The surface this nanobody covers is a helix lined with acidic side chains, together with a neighboring strand and loop. It belongs to a Desulfovibrionaceae protein designated NA.

Target sequence: MEISGQLEIGYQDDQGCFHKTFTMRLATLEDIEKAIEAAGIGASTARIRRYEWARTLTQLGSFKDEAITPEMLATLASTEFGILEDAQETLRGKLKAVSNASKNTEC

Starting nanobody: QLQLVESGGGLVQPGGSLRLSCEASGFTFSNYSMYWYRQAPGKQRELVAFIAADGSTGYADSVKGRFTISRDNAKNTVYLQMNSLRPEDTAIYYCAKKIHDYGGSDEYWGKGTPVTVSS

In silico complex, binder last:
Amino acid sequence: MEISGQLEIGYQDDQGCFHKTFTMRLATLEDIEKAIEAAGIGASTARIRRYEWARTLTQLGSFKDEAITPEMLATLASTEFGILEDAQETLRGKLKAVSNASKNTEC
Amino acid sequence: QLQLVESGGGLVQPGGSLRLSCEASGFTFSNYSMYWYRQAPGKQRELVAFIAADGSTGYADSVKGRFTISRDNAKNTVYLQMNSLRPEDTAIYYCAKKIHDYGGSDEYWGKGTPVTVSS
Repeated sequence: MEISGQLEIGYQDDQGCFHKTFTMRLATLEDIEKAIEAAGIGASTARIRRYEWARTLTQLGSFKDEAITPEMLATLASTEFGILEDAQETLRGKLKAVSNASKNTEC
Repeated sequence: QLQLVESGGGLVQPGGSLRLSCEASGFTFSNYSMYWYRQAPGKQRELVAFIAADGSTGYADSVKGRFTISRDNAKNTVYLQMNSLRPEDTAIYYCAKKIHDYGGSDEYWGKGTPVTVSS
């Protein structure tokens, strides 16, 4: 299950092009654990969230999966935080709705 | 300055239809999800429907199949088409946008538009 969106300013690559489109999947418990470990001891909530998004963003412009790094996301304008968080929260709502609809097939 | 202005509410008989509108300003509308909530007297505010930036939607079970949310990014407007209305749909309906920053999450609500479904 994924959600797509657009950043307001985007990621500027070394060619000077702006990458605004993104696709995000829902984080698993493992993604959260790995993000916390990678962010380091005493990391802020903002840093942990950035590491989480680096794992869960499946597309940012022309970049895919592992090419999307916490260092790339560190360069985004601060206003992009709200857009990424909104996408993540909405994706949780979508998955919850799908899970409720699948109760007819619940084991 | 962020503003959400709802309209289209009113009095309608059971089985009737209404279309709510919410005009938004003060943010880049096309980047954000939009939400419809409702609150009946003495009850908690509940989510009715949402529409994501990519156009995907979700509905509360109580309104599935009867309500349709849509958006027009050119007009910065989100709509709620309400069909087959029932007395239990009576509430003040609010358009909302979630706000996320490093300090936490909050919601901005419009003033609401009242809907009364009665015979």

The binder's CDR1 and CDR3 loops meet the target's helical stretch from F81 to K94. CDR2 covers the K94 end, and both CDR1 and CDR2 reach the target segment from S4 to E8. Numbering is sequential along each chain, with no antibody scheme applied. All structures here are models, and every verdict on binding is a prediction drawn from them rather than a measurement.

## Threonine at 32

Binder Y32 rests against target I83 and D86. What does Y to T at position 32 do? Predicted binding is reduced. The mutant has no reliable placement on the target, perhaps because threonine cannot cover what the ring did.

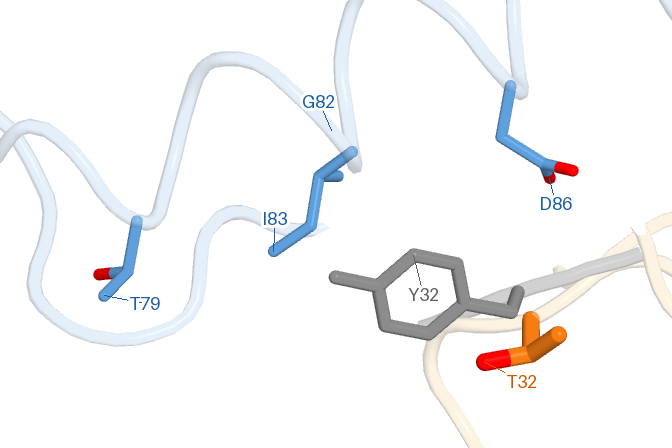
Y to T at position 32, with the old side chain gray, the new one orange, and target residues including I83 and D86 blue. Here and below, any dashes link polar atoms that lie close in one sampled model; the description keeps to bonds found in a majority of the models.

## Histidine at 33

Binder S33 hydrogen bonds to target D86 and T90. How does S to H at position 33 fare? It comes out behind in the prediction, with no dependable pose. A ring may be too bulky so near the helix.

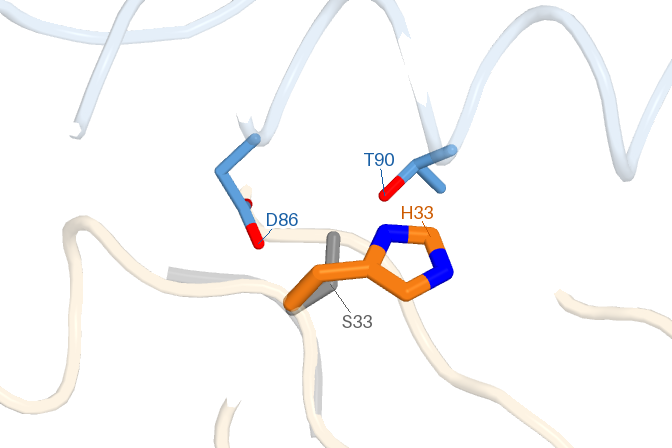
S to H at position 33, overlaid on the earlier pose beside target D86 and T90.

## Serine at 31

Binder N31 touches target I83 and hydrogen bonds to the Q6 backbone. What about N to S at position 31? It is computed to be strongly favorable and becomes the current lead. Serine keeps both contacts, while binder H100 gains a hydrogen bond to target D86. The shorter side chain may let the binder seat better.

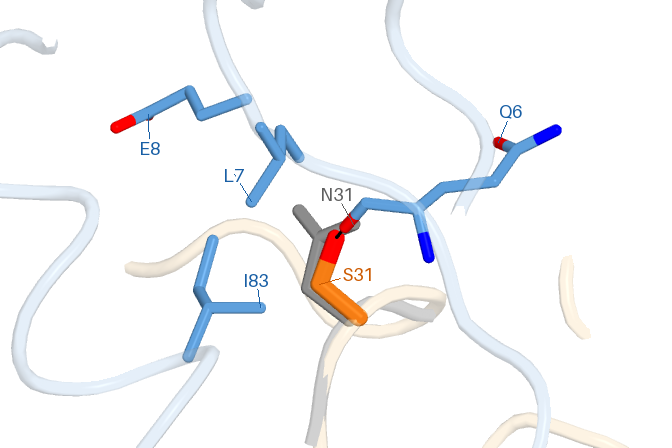
N to S at position 31, near target Q6 and I83.

## Positions 31, 98 and 100

Binder S31 bonds to target Q6, K98 forms a salt bridge with target E89, and H100 lies along the helix. What follows from S to V at position 31, K to F at position 98 and H to Y at position 100? Predicted binding is sharply reduced. No clear pose emerges, and no single mutation can be blamed.

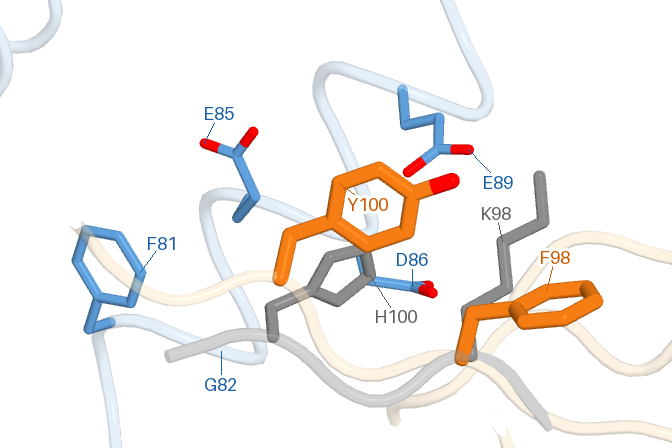
H to Y at position 100 and K to F at position 98, overlaid on the earlier pose near target D86 and E89.

## Positions 32, 101 and 102

Binder Y32 covers target G82, I83 and D86, while binder D101 grazes target F81 and binder Y102 meets target A46 and F81. How do Y to A at position 32, D to G at position 101 and Y to L at position 102 combine? The mutant comes out far behind in the prediction. Its placement is uncertain, plausibly because two aromatic rings are gone.

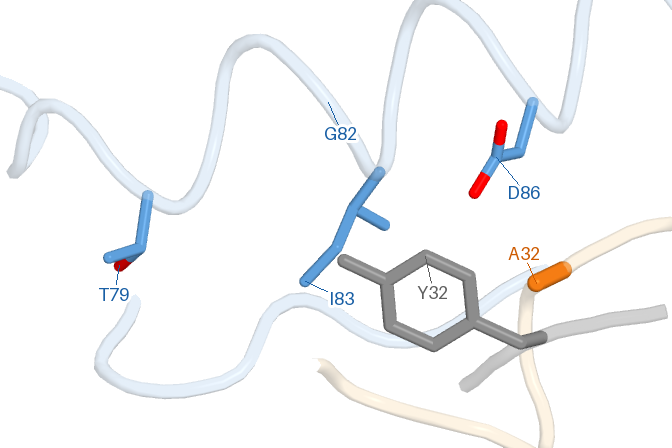
Y to A at position 32, beside target G82, I83 and D86.

## Threonine at 98

Binder K98 pairs with target E89, so what happens with K to T at position 98? Predicted binding is greatly reduced. Threonine hydrogen bonds to target D86, but the salt bridge and binder H100's bond to D86 disappear. This acidic patch may prefer a long, positive side chain.

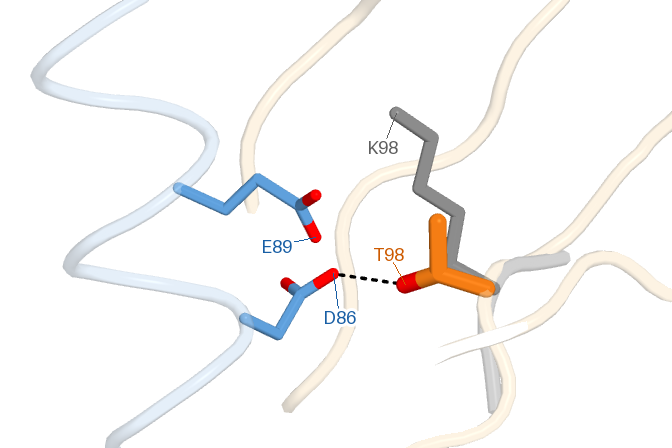
K to T at position 98, near target D86 and E89.

## Lysine at 33

What if S to K at position 33 replaces the serine that bonds to target D86 and T90? The change is computed to be strongly unfavorable. Lysine touches D86 and forms a salt bridge with target E89, but serine's hydrogen bonds vanish and the binder shifts, probably to make room.

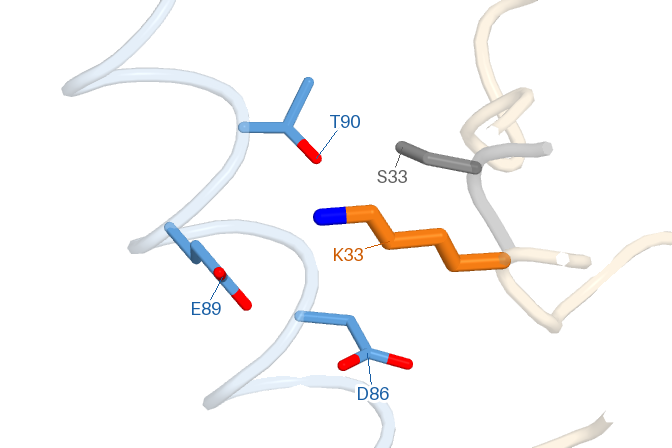
S to K at position 33, with target D86, E89 and T90.

## Positions 31, 33 and 101

Binder S31, S33 and D101 lie by target Q6, D86 and F81, respectively. What comes of S to D at position 31, S to H at position 33 and D to L at position 101? Predicted binding is much reduced, and the pose is unresolved. Histidine at 33 was already unfavorable alone, though the other mutations may contribute.

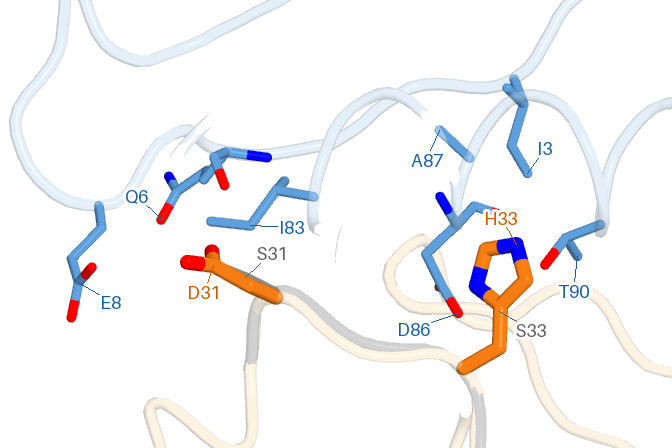
S to H at position 33 and S to D at position 31, overlaid on the earlier pose near target Q6, D86 and T90.

## Glutamine at 33

Binder S33 uses its hydroxyl to bond with target D86 and T90. How does an amide compare, through S to Q at position 33? It comes out far behind in the prediction, without a trustworthy pose. Polarity apparently cannot make up for extra length.

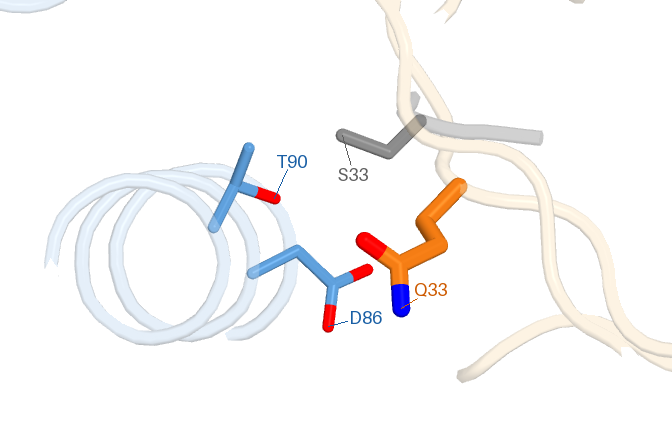
S to Q at position 33, beside target D86 and T90.

## Positions 31, 98 and 102

Binder S31, K98 and Y102 contact target Q6, E89 and F81, respectively. What about S to L at position 31, K to V at position 98 and Y to F at position 102? Together they are computed to be highly unfavorable. Phenylalanine keeps tyrosine's packing, but the Q6 hydrogen bond, the E89 salt bridge and binder H100's bond to target D86 all go. Those polar losses are the likely cost.

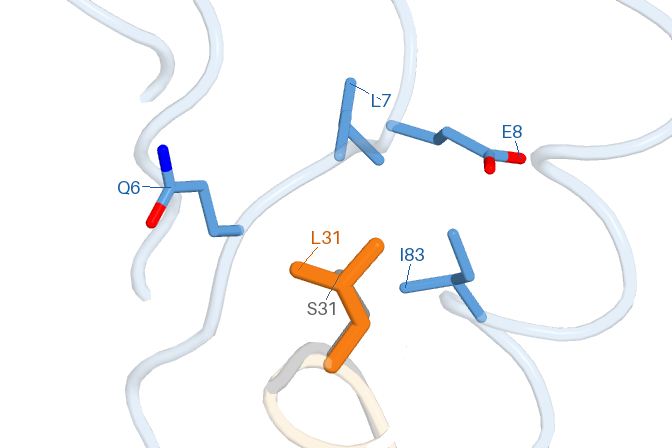
S to L at position 31, near target Q6, E8 and I83.

## Asparagine at 98

What does K to N at position 98 do in place of the lysine paired with target E89? Predicted binding is sharply reduced, and no convincing arrangement appears. Like threonine, asparagine lacks lysine's reach and charge, which may explain both results.

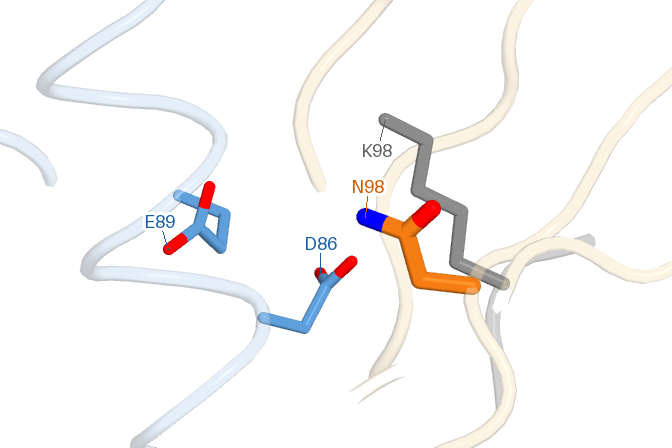
K to N at position 98, with target D86 and E89.

## Positions 31, 32 and 100

Binder S31 and Y32 both touch target I83, and binder H100 bonds to target D86. How do S to Y at position 31, Y to R at position 32 and H to K at position 100 fare? They come out far behind in the prediction, with no reliable contacts to interpret. Adding positive charge near an acidic helix is apparently not enough.

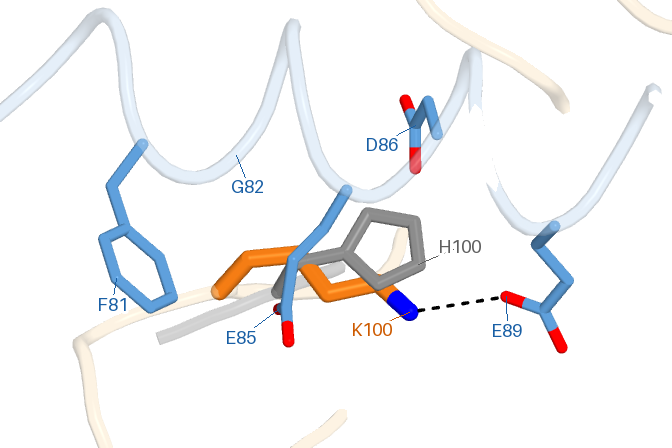
H to K at position 100, near target E85, D86 and E89.

## Isoleucine at 32

Binder Y32 spans target G82, I83 and D86. What is the effect of Y to I at position 32? It is computed to be strongly unfavorable, leaving the pose in doubt. As with threonine, a branched side chain seems a poor substitute for a broad ring.

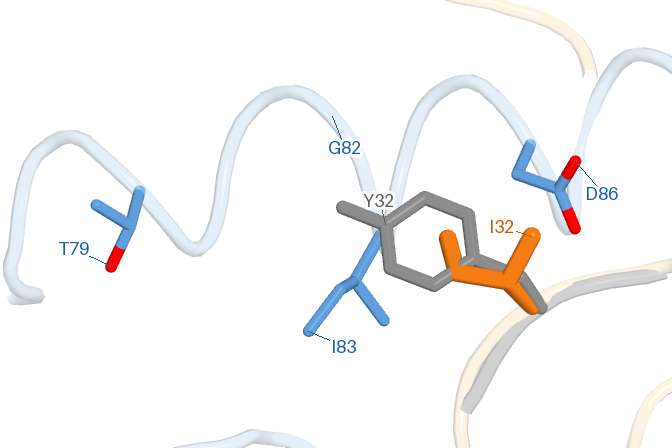
Y to I at position 32, beside target G82, I83 and D86.

## Tyrosine at 31

Binder S31 touches target I83 and bonds to the Q6 backbone. What does S to Y at position 31 do alone? Predicted binding is greatly reduced. The ring lies against target Q6, E8 and I83, but the backbone bond is lost, as are hydrogen bonds from binder T28 and H100. Its bulk probably disturbs the fit.

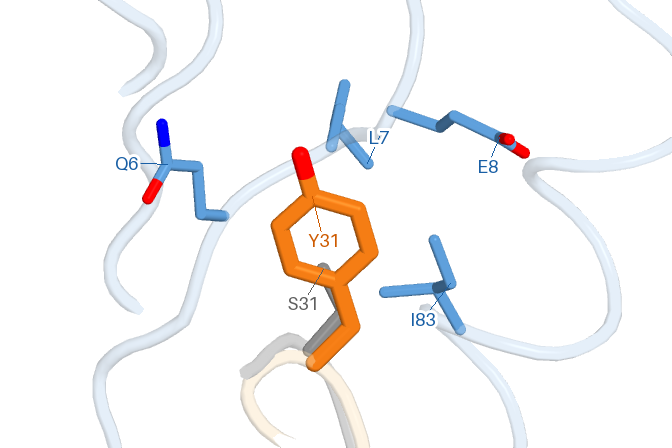
S to Y at position 31, with target Q6, E8 and I83.

## Proline at 28

Binder T28 hydrogen bonds to target E8. How does T to P at position 28 compare? It comes out ahead in the prediction and joins S31 in the current lead. Proline rests against E8, and binder Y32 gains a hydrogen bond to the target's I83 backbone, although binder K98 loses its salt bridge. Proline may stiffen CDR1 in a useful shape.

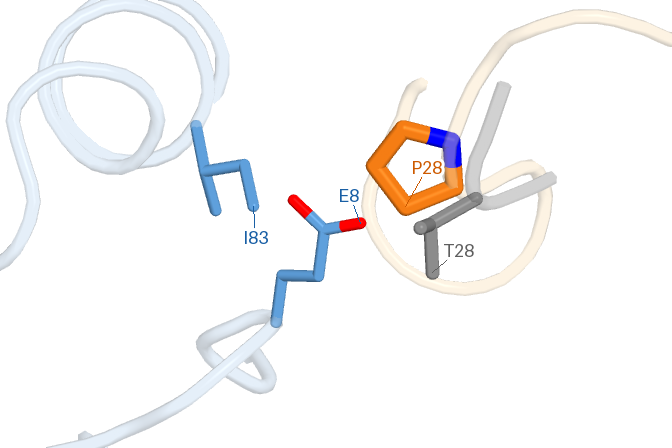
T to P at position 28, near target E8 and I83.

## Asparagine at 31

Binder S31 still contacts target Q6 and I83. With P28 present, what does S to N at position 31 do? It is computed to be unfavorable. Asparagine keeps both contacts, and binder Y35 and K98 regain their links to target T90 and E89, but binder Y32 loses its new hydrogen bond. Contacts alone do not settle why, though the smaller residue again seems to fit better.

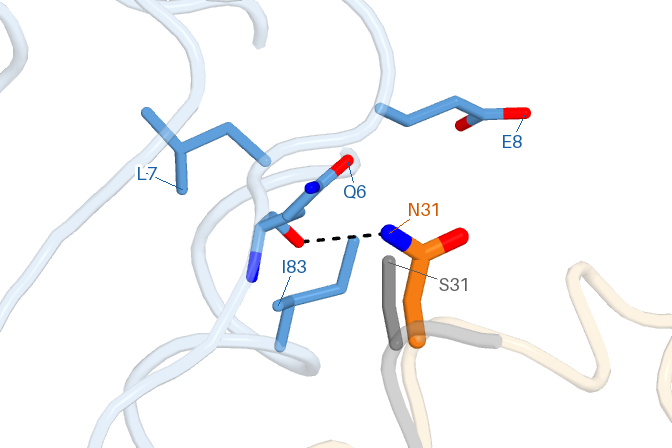
S to N at position 31, beside target Q6 and I83.

## Tyrosine at 54

In CDR2, binder D54 hydrogen bonds to the backbone of target S4. What happens with D to Y at position 54? Predicted binding is much reduced, and the mutant cannot be placed with any certainty. A large ring may both break that bond and crowd the strand.

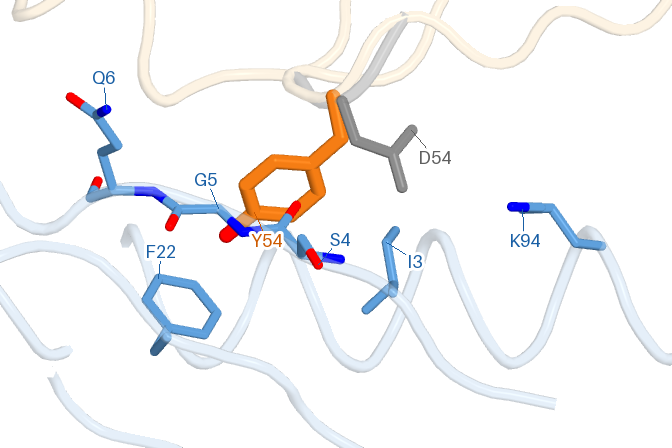
D to Y at position 54, overlaid on the earlier pose near target S4, Q6 and K94.

## Positions 100, 101 and 107

Binder H100 lies across target G82, E85, D86 and E89. Binder D101 only brushes target F81, and binder E107 makes no consistent contact. What about H to Y at position 100, D to S at position 101 and E to S at position 107? Predicted binding is improved, and all three enter the current lead. Tyrosine keeps histidine's contacts, including the D86 hydrogen bond, and the serines add none. A larger ring or less negative charge near the acidic helix could help, but neither is tested alone.

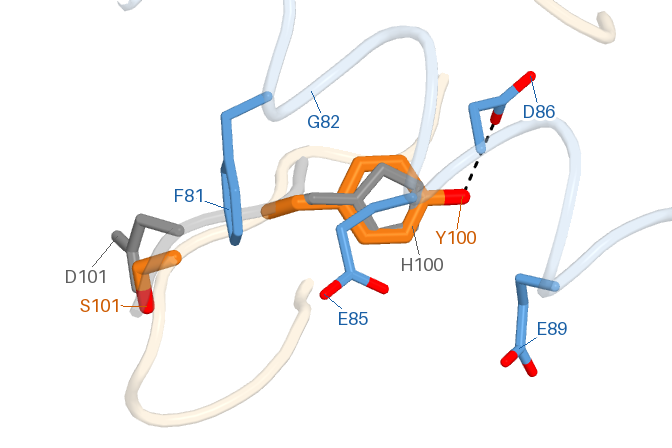
H to Y at position 100 and D to S at position 101, with target F81, E85, D86 and E89.

## What this target wants

The best design overall comes out far ahead of the start in the prediction, carrying P28, S31, Y100, S101 and S107.

Final sequence: QLQLVESGGGLVQPGGSLRLSCEASGFPFSSYSMYWYRQAPGKQRELVAFIAADGSTGYADSVKGRFTISRDNAKNTVYLQMNSLRPEDTAIYYCAKKIYSYGGSDSYWGKGTPVTVSS

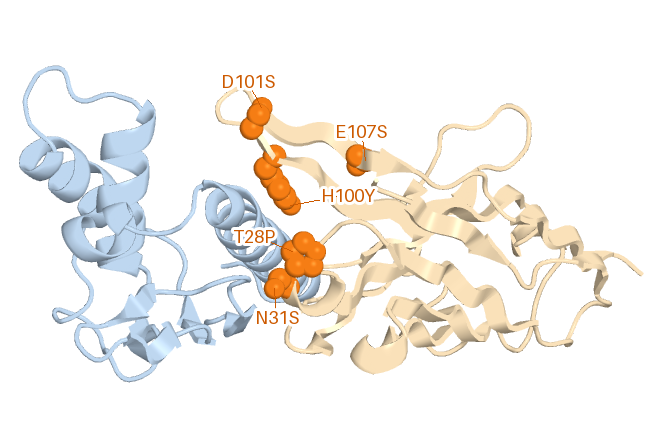
The final complex, with the target pale blue, the binder pale orange and side chains that differ from the start as orange spheres.

In CDR1, the predictions favor two small hydrogen bonding residues around an aromatic one. Binder S31 reaches the target's Q6 backbone, binder Y32 covers the helix around I83, and binder S33 bonds to target D86 and T90. Proline is preferred to threonine at 28.

In CDR2, aspartate is favored over tyrosine at 54, while binder F50 and S56, never varied, meet target K94. In CDR3, the best model lays rings at 100 and 102 against the target and has serines at 101 and 107, whose separate value is unknown. Lysine is favored at 98, even though its salt bridge is absent from the final model.

The predictions argue against larger side chains at 31 or 33, a bulky ring at 54, losing the ring at 32, and short neutral residues at 98.